# Reading a helical minibinder's interface with an arginine phosphatase

The target is a bacterial low molecular weight protein arginine phosphatase: MELLRVLFVCTGNICRSPMAEGLARHHAVRRGIPLSCASAGVGARSDLPASENGVQALRAKGVDIAEHRSQRIDGAQIEWADLIVAMEEEHRLAVREIPESTGKSVVLLSEWAGERPLGPGITDPIGGSPAEYARTADEIEGYIKRALARL

The starting design is a minibinder of 71 residues: HHHHHHKQLKKKLENMTLEEVLELAKELENKMDSFDEDKSLSEEEKHKLVIEAYKEYIIVHNRAQEMIMKQ

Predicted structure:
Amino acid sequence: MELLRVLFVCTGNICRSPMAEGLARHHAVRRGIPLSCASAGVGARSDLPASENGVQALRAKGVDIAEHRSQRIDGAQIEWADLIVAMEEEHRLAVREIPESTGKSVVLLSEWAGERPLGPGITDPIGGSPAEYARTADEIEGYIKRALARL
Amino acid sequence: HHHHHHKQLKKKLENMTLEEVLELAKELENKMDSFDEDKSLSEEEKHKLVIEAYKEYIIVHNRAQEMIMKQ
């Protein structure tokens, strides 16, 4: 299998997509899958850290994203990616507004895992409790593991 | 206790029109810029204030998108 470049996309790039990036990188290494991961936000302000509750939720899983810095999605990242994984349908729609996305594979995280989406995607835990972040991290990890098993 | 503050913001947003929500998002963007430009603040103070305003901005942005997607 050749290197696969995956771009995870949410709104602010401080909650869901940094967690997805970290979990995908972690599990890809453990499975011997050549995966290069990045993340960005459709409404992101640059150079801000991941939410502390998200950092802690992943630390509980042995995954370190403390050095993450937010970035706004742009055409260069889209051109770099082989696959773009959106946390929610609104993120997919926003990516499609960017011209470089034409012809690119853009899927929801559930679709990448081989499942039919039953709603808009992964709910943003922002403003929530540590327990809400932990539940979101578990949900993302489950999809990541299933997606990687299909490669 | 950030989750209590943000939970209260989410509740307030339920009673706002889309126009009001979009205006609040713009106000939060301007607020972040004003913190960056405020020479009376230390870099640590700016960082803390910008991060909190950014979290509020994302919450407000999420509400706006929810309302738009339901139209």

The site is made mostly of three target loops: Thr11 to Ile14, Gly43 to Pro49, and Asp124 to Ser129. Helical residues such as the target's Glu90 and Leu93 lie alongside them. The binder meets this surface with three helices.

Every structure and effect described here comes from computation, and none has been measured. Each variant is compared with the parent sequence, meaning the best design so far, which at first is the starting design.

## Contacts with Arg45, Pro49 and Asp124

Could alanine in place of the binder's Met32 shift the interaction with the target? Yes, it is predicted to weaken it. Met32, in the second helix, lies against the target's Arg45, whereas alanine hardly reaches it. The binder's Val50 picks up a contact with Arg45, and its His61 gains a hydrogen bond to the target's Glu90, but these apparently do not make up for the long, flexible methionine. The parent sequence stays.

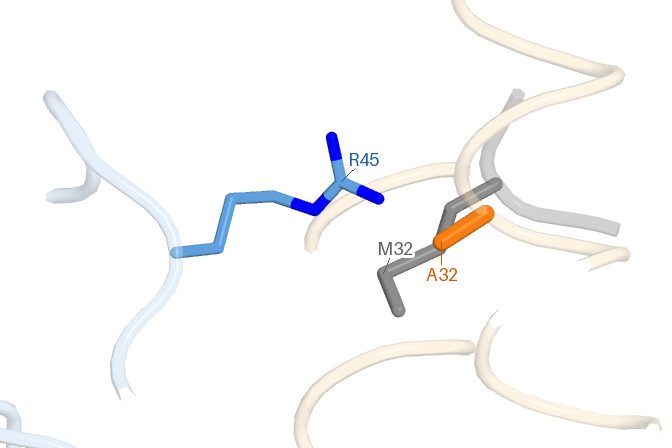
Alanine in place of Met32 beside the target's Arg45, with the old side chain in gray, the new one in orange and target residues in blue. The close-ups each come from a single predicted structure, whose polar contacts are dashed; the text goes by what most predictions agree on, which may be fewer bonds.

Does glutamine in place of both Asp36 and Ile51 in the binder cost or gain anything in binding? It costs a great deal of predicted binding, and the variant has no reliable placement on the target. In the parent sequence, Asp36 in the second helix forms a salt bridge with the target's Arg45, and Ile51 in the third rests on the target's Pro49. Glutamine removes the charge from one and makes the other polar. Either could matter, and neither is kept.

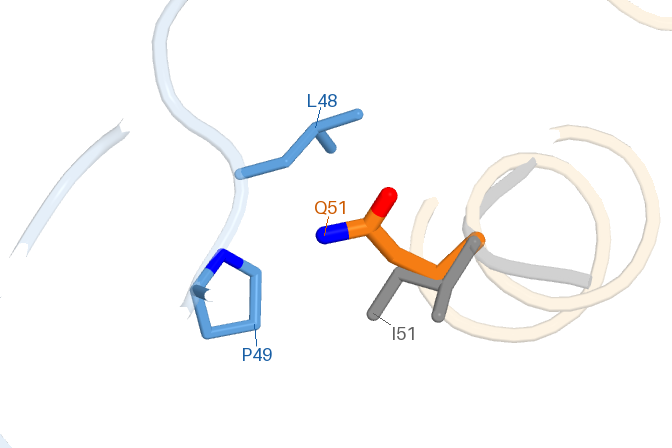
Glutamine in place of Ile51, laid onto the parent's pose near the target's Leu48 and Pro49.

What would you expect with threonine in place of the binder's Asn62? Expect much weaker binding, as the prediction finds no dependable pose. Asn62, in the third helix, hydrogen bonds to the target's Asp124. Threonine can also donate a hydrogen bond, but it is shorter and branches close to the backbone, so it may be unable to reach the same partner.

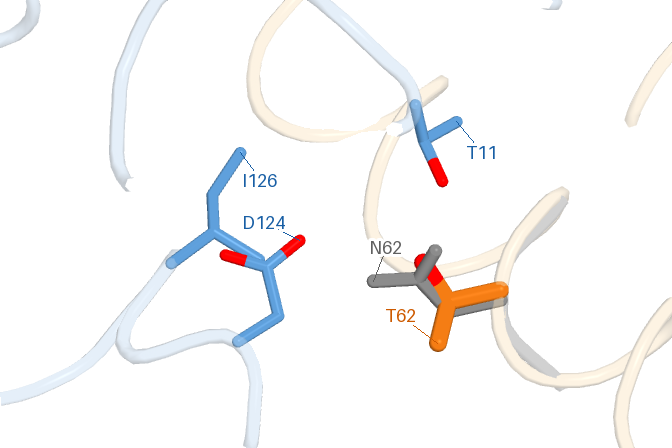
Threonine in place of Asn62, laid onto the parent's pose with the target's Thr11, Asp124 and Ile126.

What does glutamate in place of the binder's Asp33 do to affinity? It lowers predicted affinity sharply and leaves the binder's position uncertain. Asp33, in the second helix, shares the target's Arg45 with Asp36, each forming a salt bridge. Glutamate keeps the negative charge but carries it one carbon farther out, which suggests that this pairing depends on geometry as well as charge.

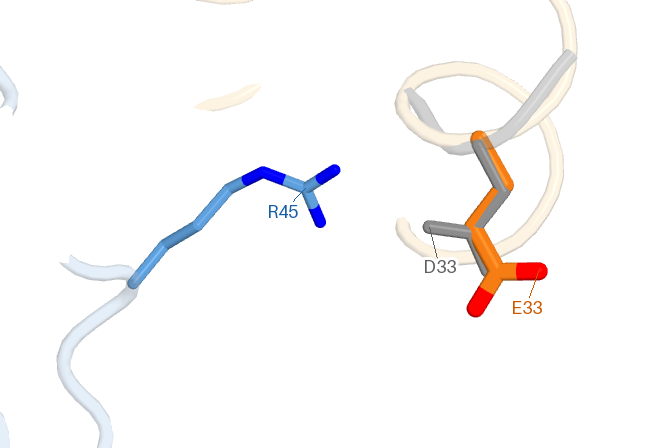
Glutamate in place of Asp33, laid onto the parent's pose beside the target's Arg45.

Is the variant with tryptophan in place of the binder's Asn62 a stronger or weaker binder than the parent sequence? It is predicted to be far weaker, with no trustworthy pose. A bulky indole replaces the small amide that bonds to the target's Asp124. Since the smaller threonine also fares badly, the likely requirement is a hydrogen bond donor of just the right length and shape. Asn62 stays.

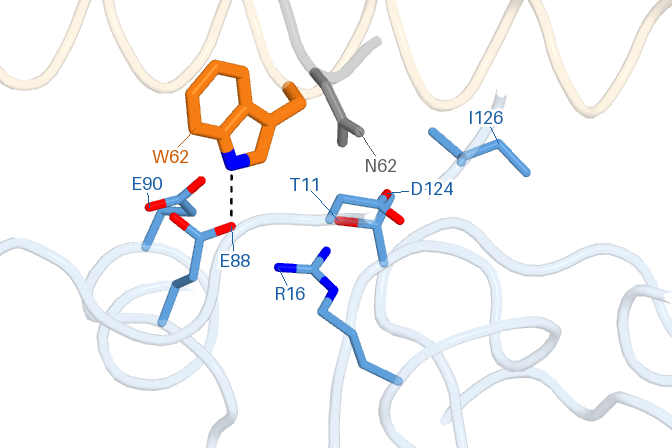
Tryptophan in place of Asn62, with target residues including Thr11, Arg16, Glu90 and Asp124.

## The middle of the third helix

Could glutamine in place of Lys7, together with lysine in place of Ile58, shift the binder's interaction with the target? Yes, the pair is predicted to weaken it greatly, and no convincing complex emerges. Lys7, in the first helix, has no steady contact, while Ile58 nestles against the target's Gly12, Ile14 and Ile126. A charge in that nonpolar patch is the more plausible cause, although this variant cannot separate the two mutations. It is set aside.

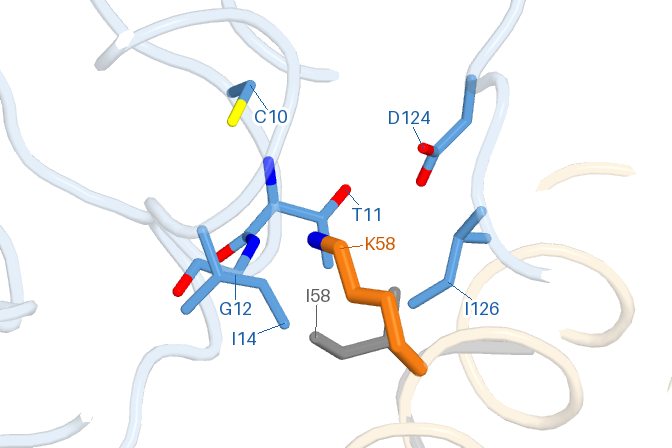
Lysine in place of Ile58, laid onto the parent's pose among target residues including Gly12, Ile14 and Ile126.

Does phenylalanine in place of both Tyr54 and Ile59 in the binder cost or gain anything? It costs heavily in predicted binding, and the pose becomes unreliable. Tyr54 hydrogen bonds to the backbone of the target's Gly12 and Arg45, and packs against those residues as well as Ile14, Ala44 and Leu48. Phenylalanine keeps the ring but lacks the hydroxyl. At position 59 it brings a larger, flatter group to the contact with the target's Ile126. Either mutation, or both, could be responsible.

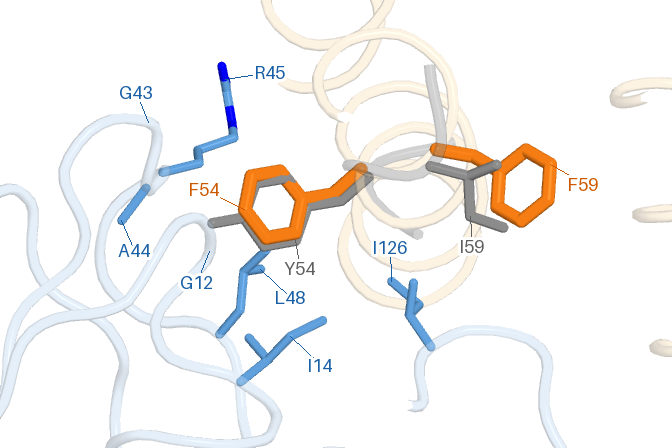
Phenylalanine in place of Tyr54 and Ile59, with target residues including Gly12, Ile14, Arg45 and Ile126.

What would you expect with valine in place of the binder's Tyr54? Expect a large drop in predicted binding, with no settled position on the target. Valine has neither the hydroxyl that bonds to the target's backbone nor the ring that spans its Gly12 and Arg45 loops. This mutation stands alone, so it shows that the design depends on Tyr54, though not which part of the side chain matters more.

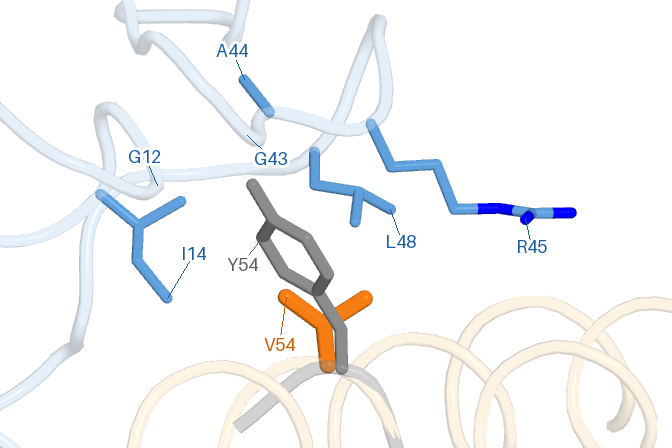
Valine in place of Tyr54, laid onto the parent's pose with the target's Gly12, Ile14, Gly43 to Arg45, and Leu48.

What does tryptophan in place of the binder's Tyr57 do to affinity? It raises predicted affinity. Tyr57 only grazes the target's Gly43, whereas tryptophan packs against both Gly43 and Thr11. Glycine leaves the backbone exposed, and the broader ring probably covers surface that tyrosine cannot. This variant becomes the parent sequence.

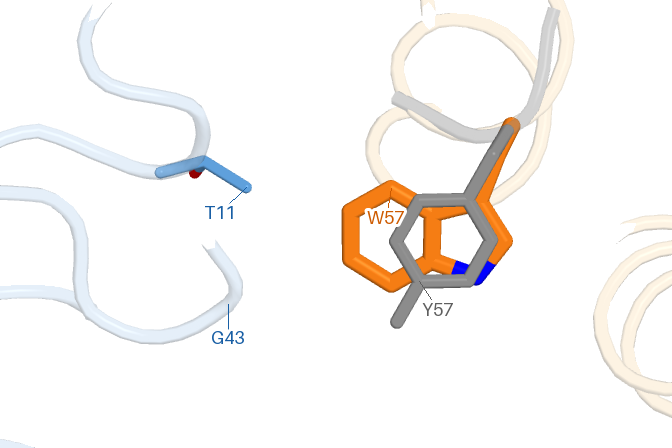
Tryptophan in place of Tyr57, beside the target's Thr11 and Gly43.

## The first helix and the Gly127 loop

Is the variant with tyrosine in place of the binder's His3, glutamine in place of Lys7 and arginine in place of Lys48 stronger or weaker than the parent sequence? It is predicted to be stronger. In the parent, His3 brushes the target's Gly127 and Gly128, and Lys7 brushes Gly127. Now Tyr3 lies against Gly128 and Ser129, and Gln7 hydrogen bonds to the backbone of Gly127. A flat ring and an amide are sensible partners for a loop with so much exposed backbone.

The binder's position 48, in the third helix, has no steady contact before or after. The first helix therefore looks like the source of the gain, but no single mutation can be credited. All three are carried forward.

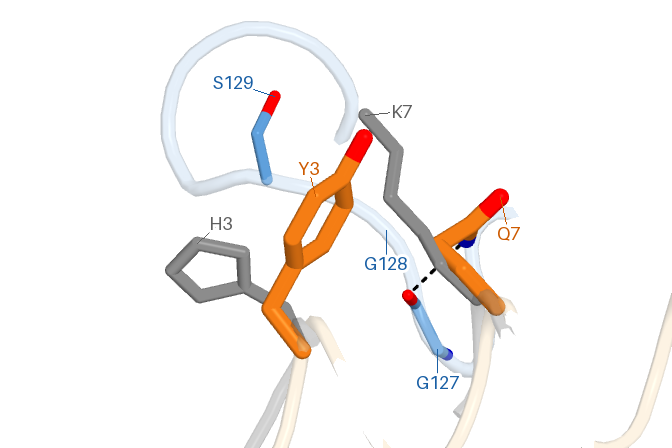
Tyrosine in place of His3 and glutamine in place of Lys7, along the target's Gly127, Gly128 and Ser129.

Could asparagine in place of the binder's Gln7, with tyrosine in place of Glu29, shift the interaction? Yes, it likely weakens it, according to the prediction. Asparagine is one carbon shorter than glutamine and loses the hydrogen bond to the target's Gly127. In the second helix, Glu29 skims the target's Arg45, and tyrosine makes only glancing contact with Gly43, Ala44, Arg45 and Arg72. The binder's Val50 gains a contact with Arg45. The lost bond is a reasonable explanation, but removing an acid near Arg45 may also count. Neither mutation is kept.

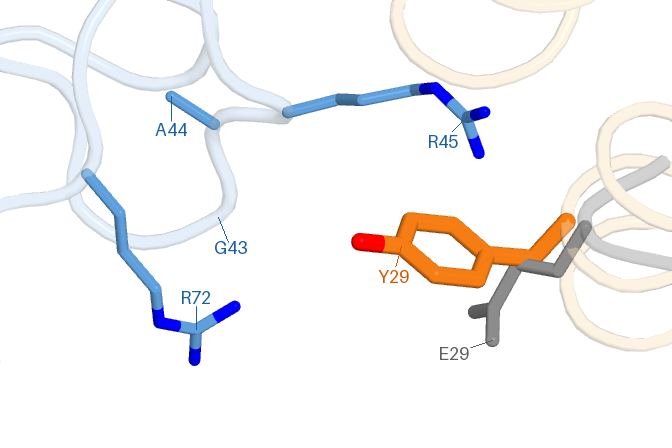
Tyrosine in place of Glu29, near the target's Gly43, Ala44, Arg45 and Arg72.

## The patch around Ile14 and Ile126

Does leucine in place of the binder's Ile58 cost or gain anything in binding? It costs a great deal of predicted binding. Leu58 leaves the target's Gly12, Ile14 and Ile126 and turns up elsewhere, against Asp82 and Leu83, with a backbone hydrogen bond to Ser105. The binder's Val50, Tyr54 and His61 lose their contacts with the target's Leu48, Ala44 and Thr11, respectively. Leucine and isoleucine are the same size, so the original site probably depends on where the side chain branches.

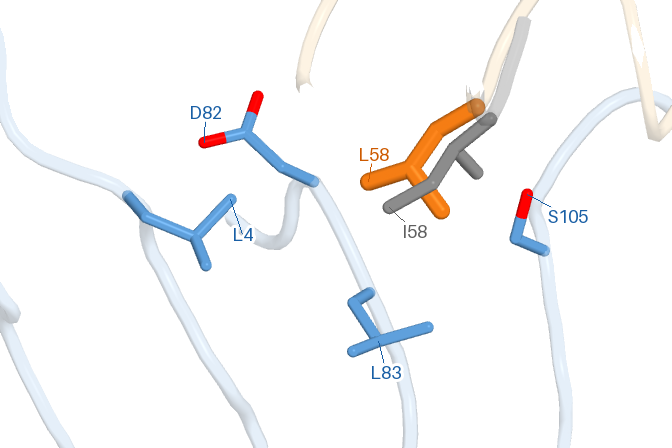
Leucine in place of Ile58, with the old binder laid onto the new pose near the target's Leu4, Asp82, Leu83 and Ser105.

What would you expect from a binder with asparagine in place of His1, glutamate in place of Leu22 and leucine in place of Ile58? Expect far weaker predicted binding. Position 1, at the tip of the chain, and position 22, in the second helix, have no steady target contact in either form, and Leu58 now has none. The binder also loses Gln7's bond to the target's Gly127, Val50's contact with Leu48 and Tyr54's with Ala44. Leu58 causes a large drop by itself, so this says little about its companions.

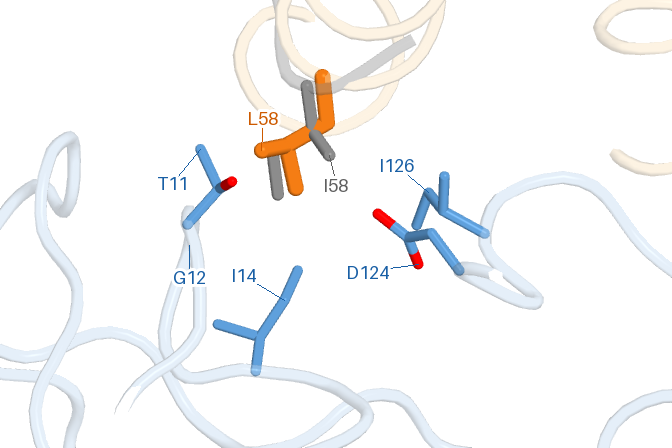
Leucine in place of Ile58, with the target's Thr11, Gly12, Ile14, Asp124 and Ile126.

What does alanine in place of the binder's Met32 and Asp33, with valine in place of Ile58, do to affinity? It lowers predicted affinity steeply, and the complex cannot be placed with confidence. The alanines remove side chains that pack and form a salt bridge with the target's Arg45. Valine keeps isoleucine's branching but offers one carbon less to the target's Gly12, Ile14 and Ile126. With all three shortened together, valine's own effect is unknown. The parent sequence stays.

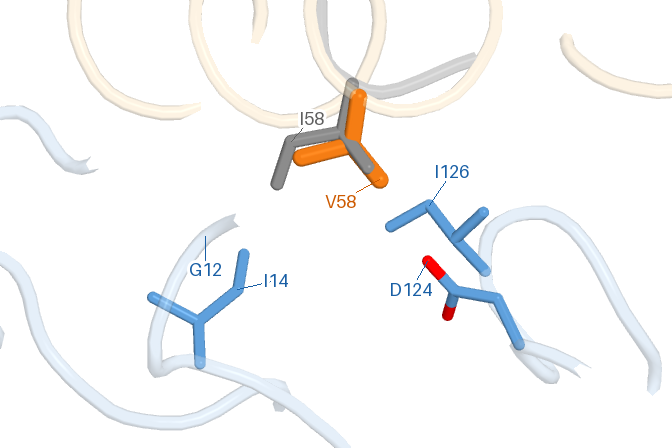
Valine in place of Ile58, laid onto the parent's pose with the target's Gly12, Ile14, Asp124 and Ile126.

## The third helix beside Asp47 and Ile126

Is the variant with asparagine in place of the binder's His1 and lysine in place of His47 stronger or weaker than the parent sequence? It is predicted to be stronger. The binder's His47 only lightly touches the target's Asp47, Leu48 and Pro49. Lysine is longer and more reliably positive, and it forms a salt bridge with the target's Asp47. Position 1 still has no steady contact, so the bridge is the likely reason, although it is not tested alone. Both mutations join the parent sequence.

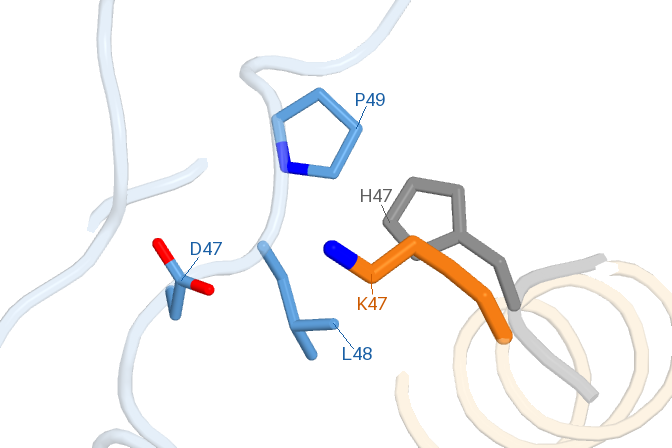
Lysine in place of the binder's His47, beside the target's Asp47, Leu48 and Pro49.

Could lysine in place of the binder's Ile59 shift the interaction with the target? Yes, it is predicted to weaken it severely, leaving no credible pose. Ile59 packs against the target's Ile126. Lysine trades a compact hydrocarbon for a flexible, charged chain, which probably suits that nonpolar partner poorly. Ile59 stays.

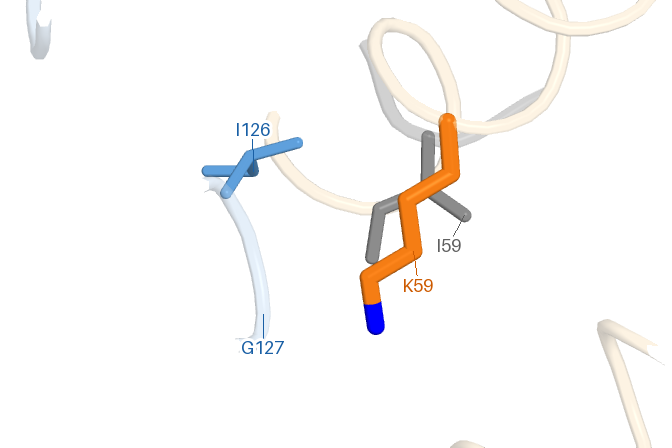
Lysine in place of Ile59, laid onto the parent's pose near the target's Ile126 and Gly127.

## What the target wants from a binder

The best design overall carries Asn1, Tyr3, Gln7, Lys47, Arg48 and Trp57: NHYHHHQQLKKKLENMTLEEVLELAKELENKMDSFDEDKSLSEEEKKRLVIEAYKEWIIVHNRAQEMIMKQ

Its interface is modelled with confidence, and it is predicted to bind far better than the starting design.

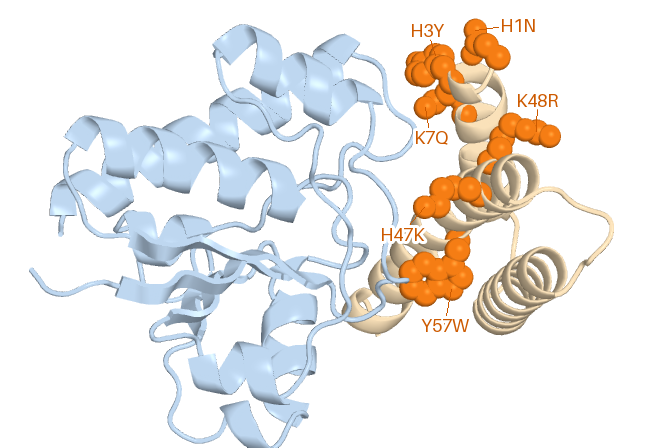
The final complex, with the target in pale blue, the binder in pale orange and the side chains that differ from the start as orange spheres.

The predictions favor a closely fitted core on the binder's third helix. Tyr54 links the target's Gly12 and Arg45 loops through its ring and hydroxyl. Ile58 fits against the target's Gly12, Ile14 and Ile126, Ile59 adds nonpolar packing on Ile126, and Asn62 supplies a small amide for Asp124. On the second helix, they favor keeping Met32, Asp33 and Asp36 around the target's Arg45.

The predicted gains come where the starting contacts are light. A broad ring at binder position 57 covers the target's Thr11 and Gly43. With less certainty about each one's share, the predictions also favor tyrosine at 3 and glutamine at 7 for the Gly127 loop, and lysine at 47 for the target's Asp47.

They argue against shrinking the binder's Met32 or Tyr54, putting a charge in the nonpolar patch by the target's Ile126, or replacing Asn62 with a branched or bulky residue. Even close substitutes call for caution, since glutamate in place of Asp33 and leucine in place of Ile58 each bring a large predicted loss of binding.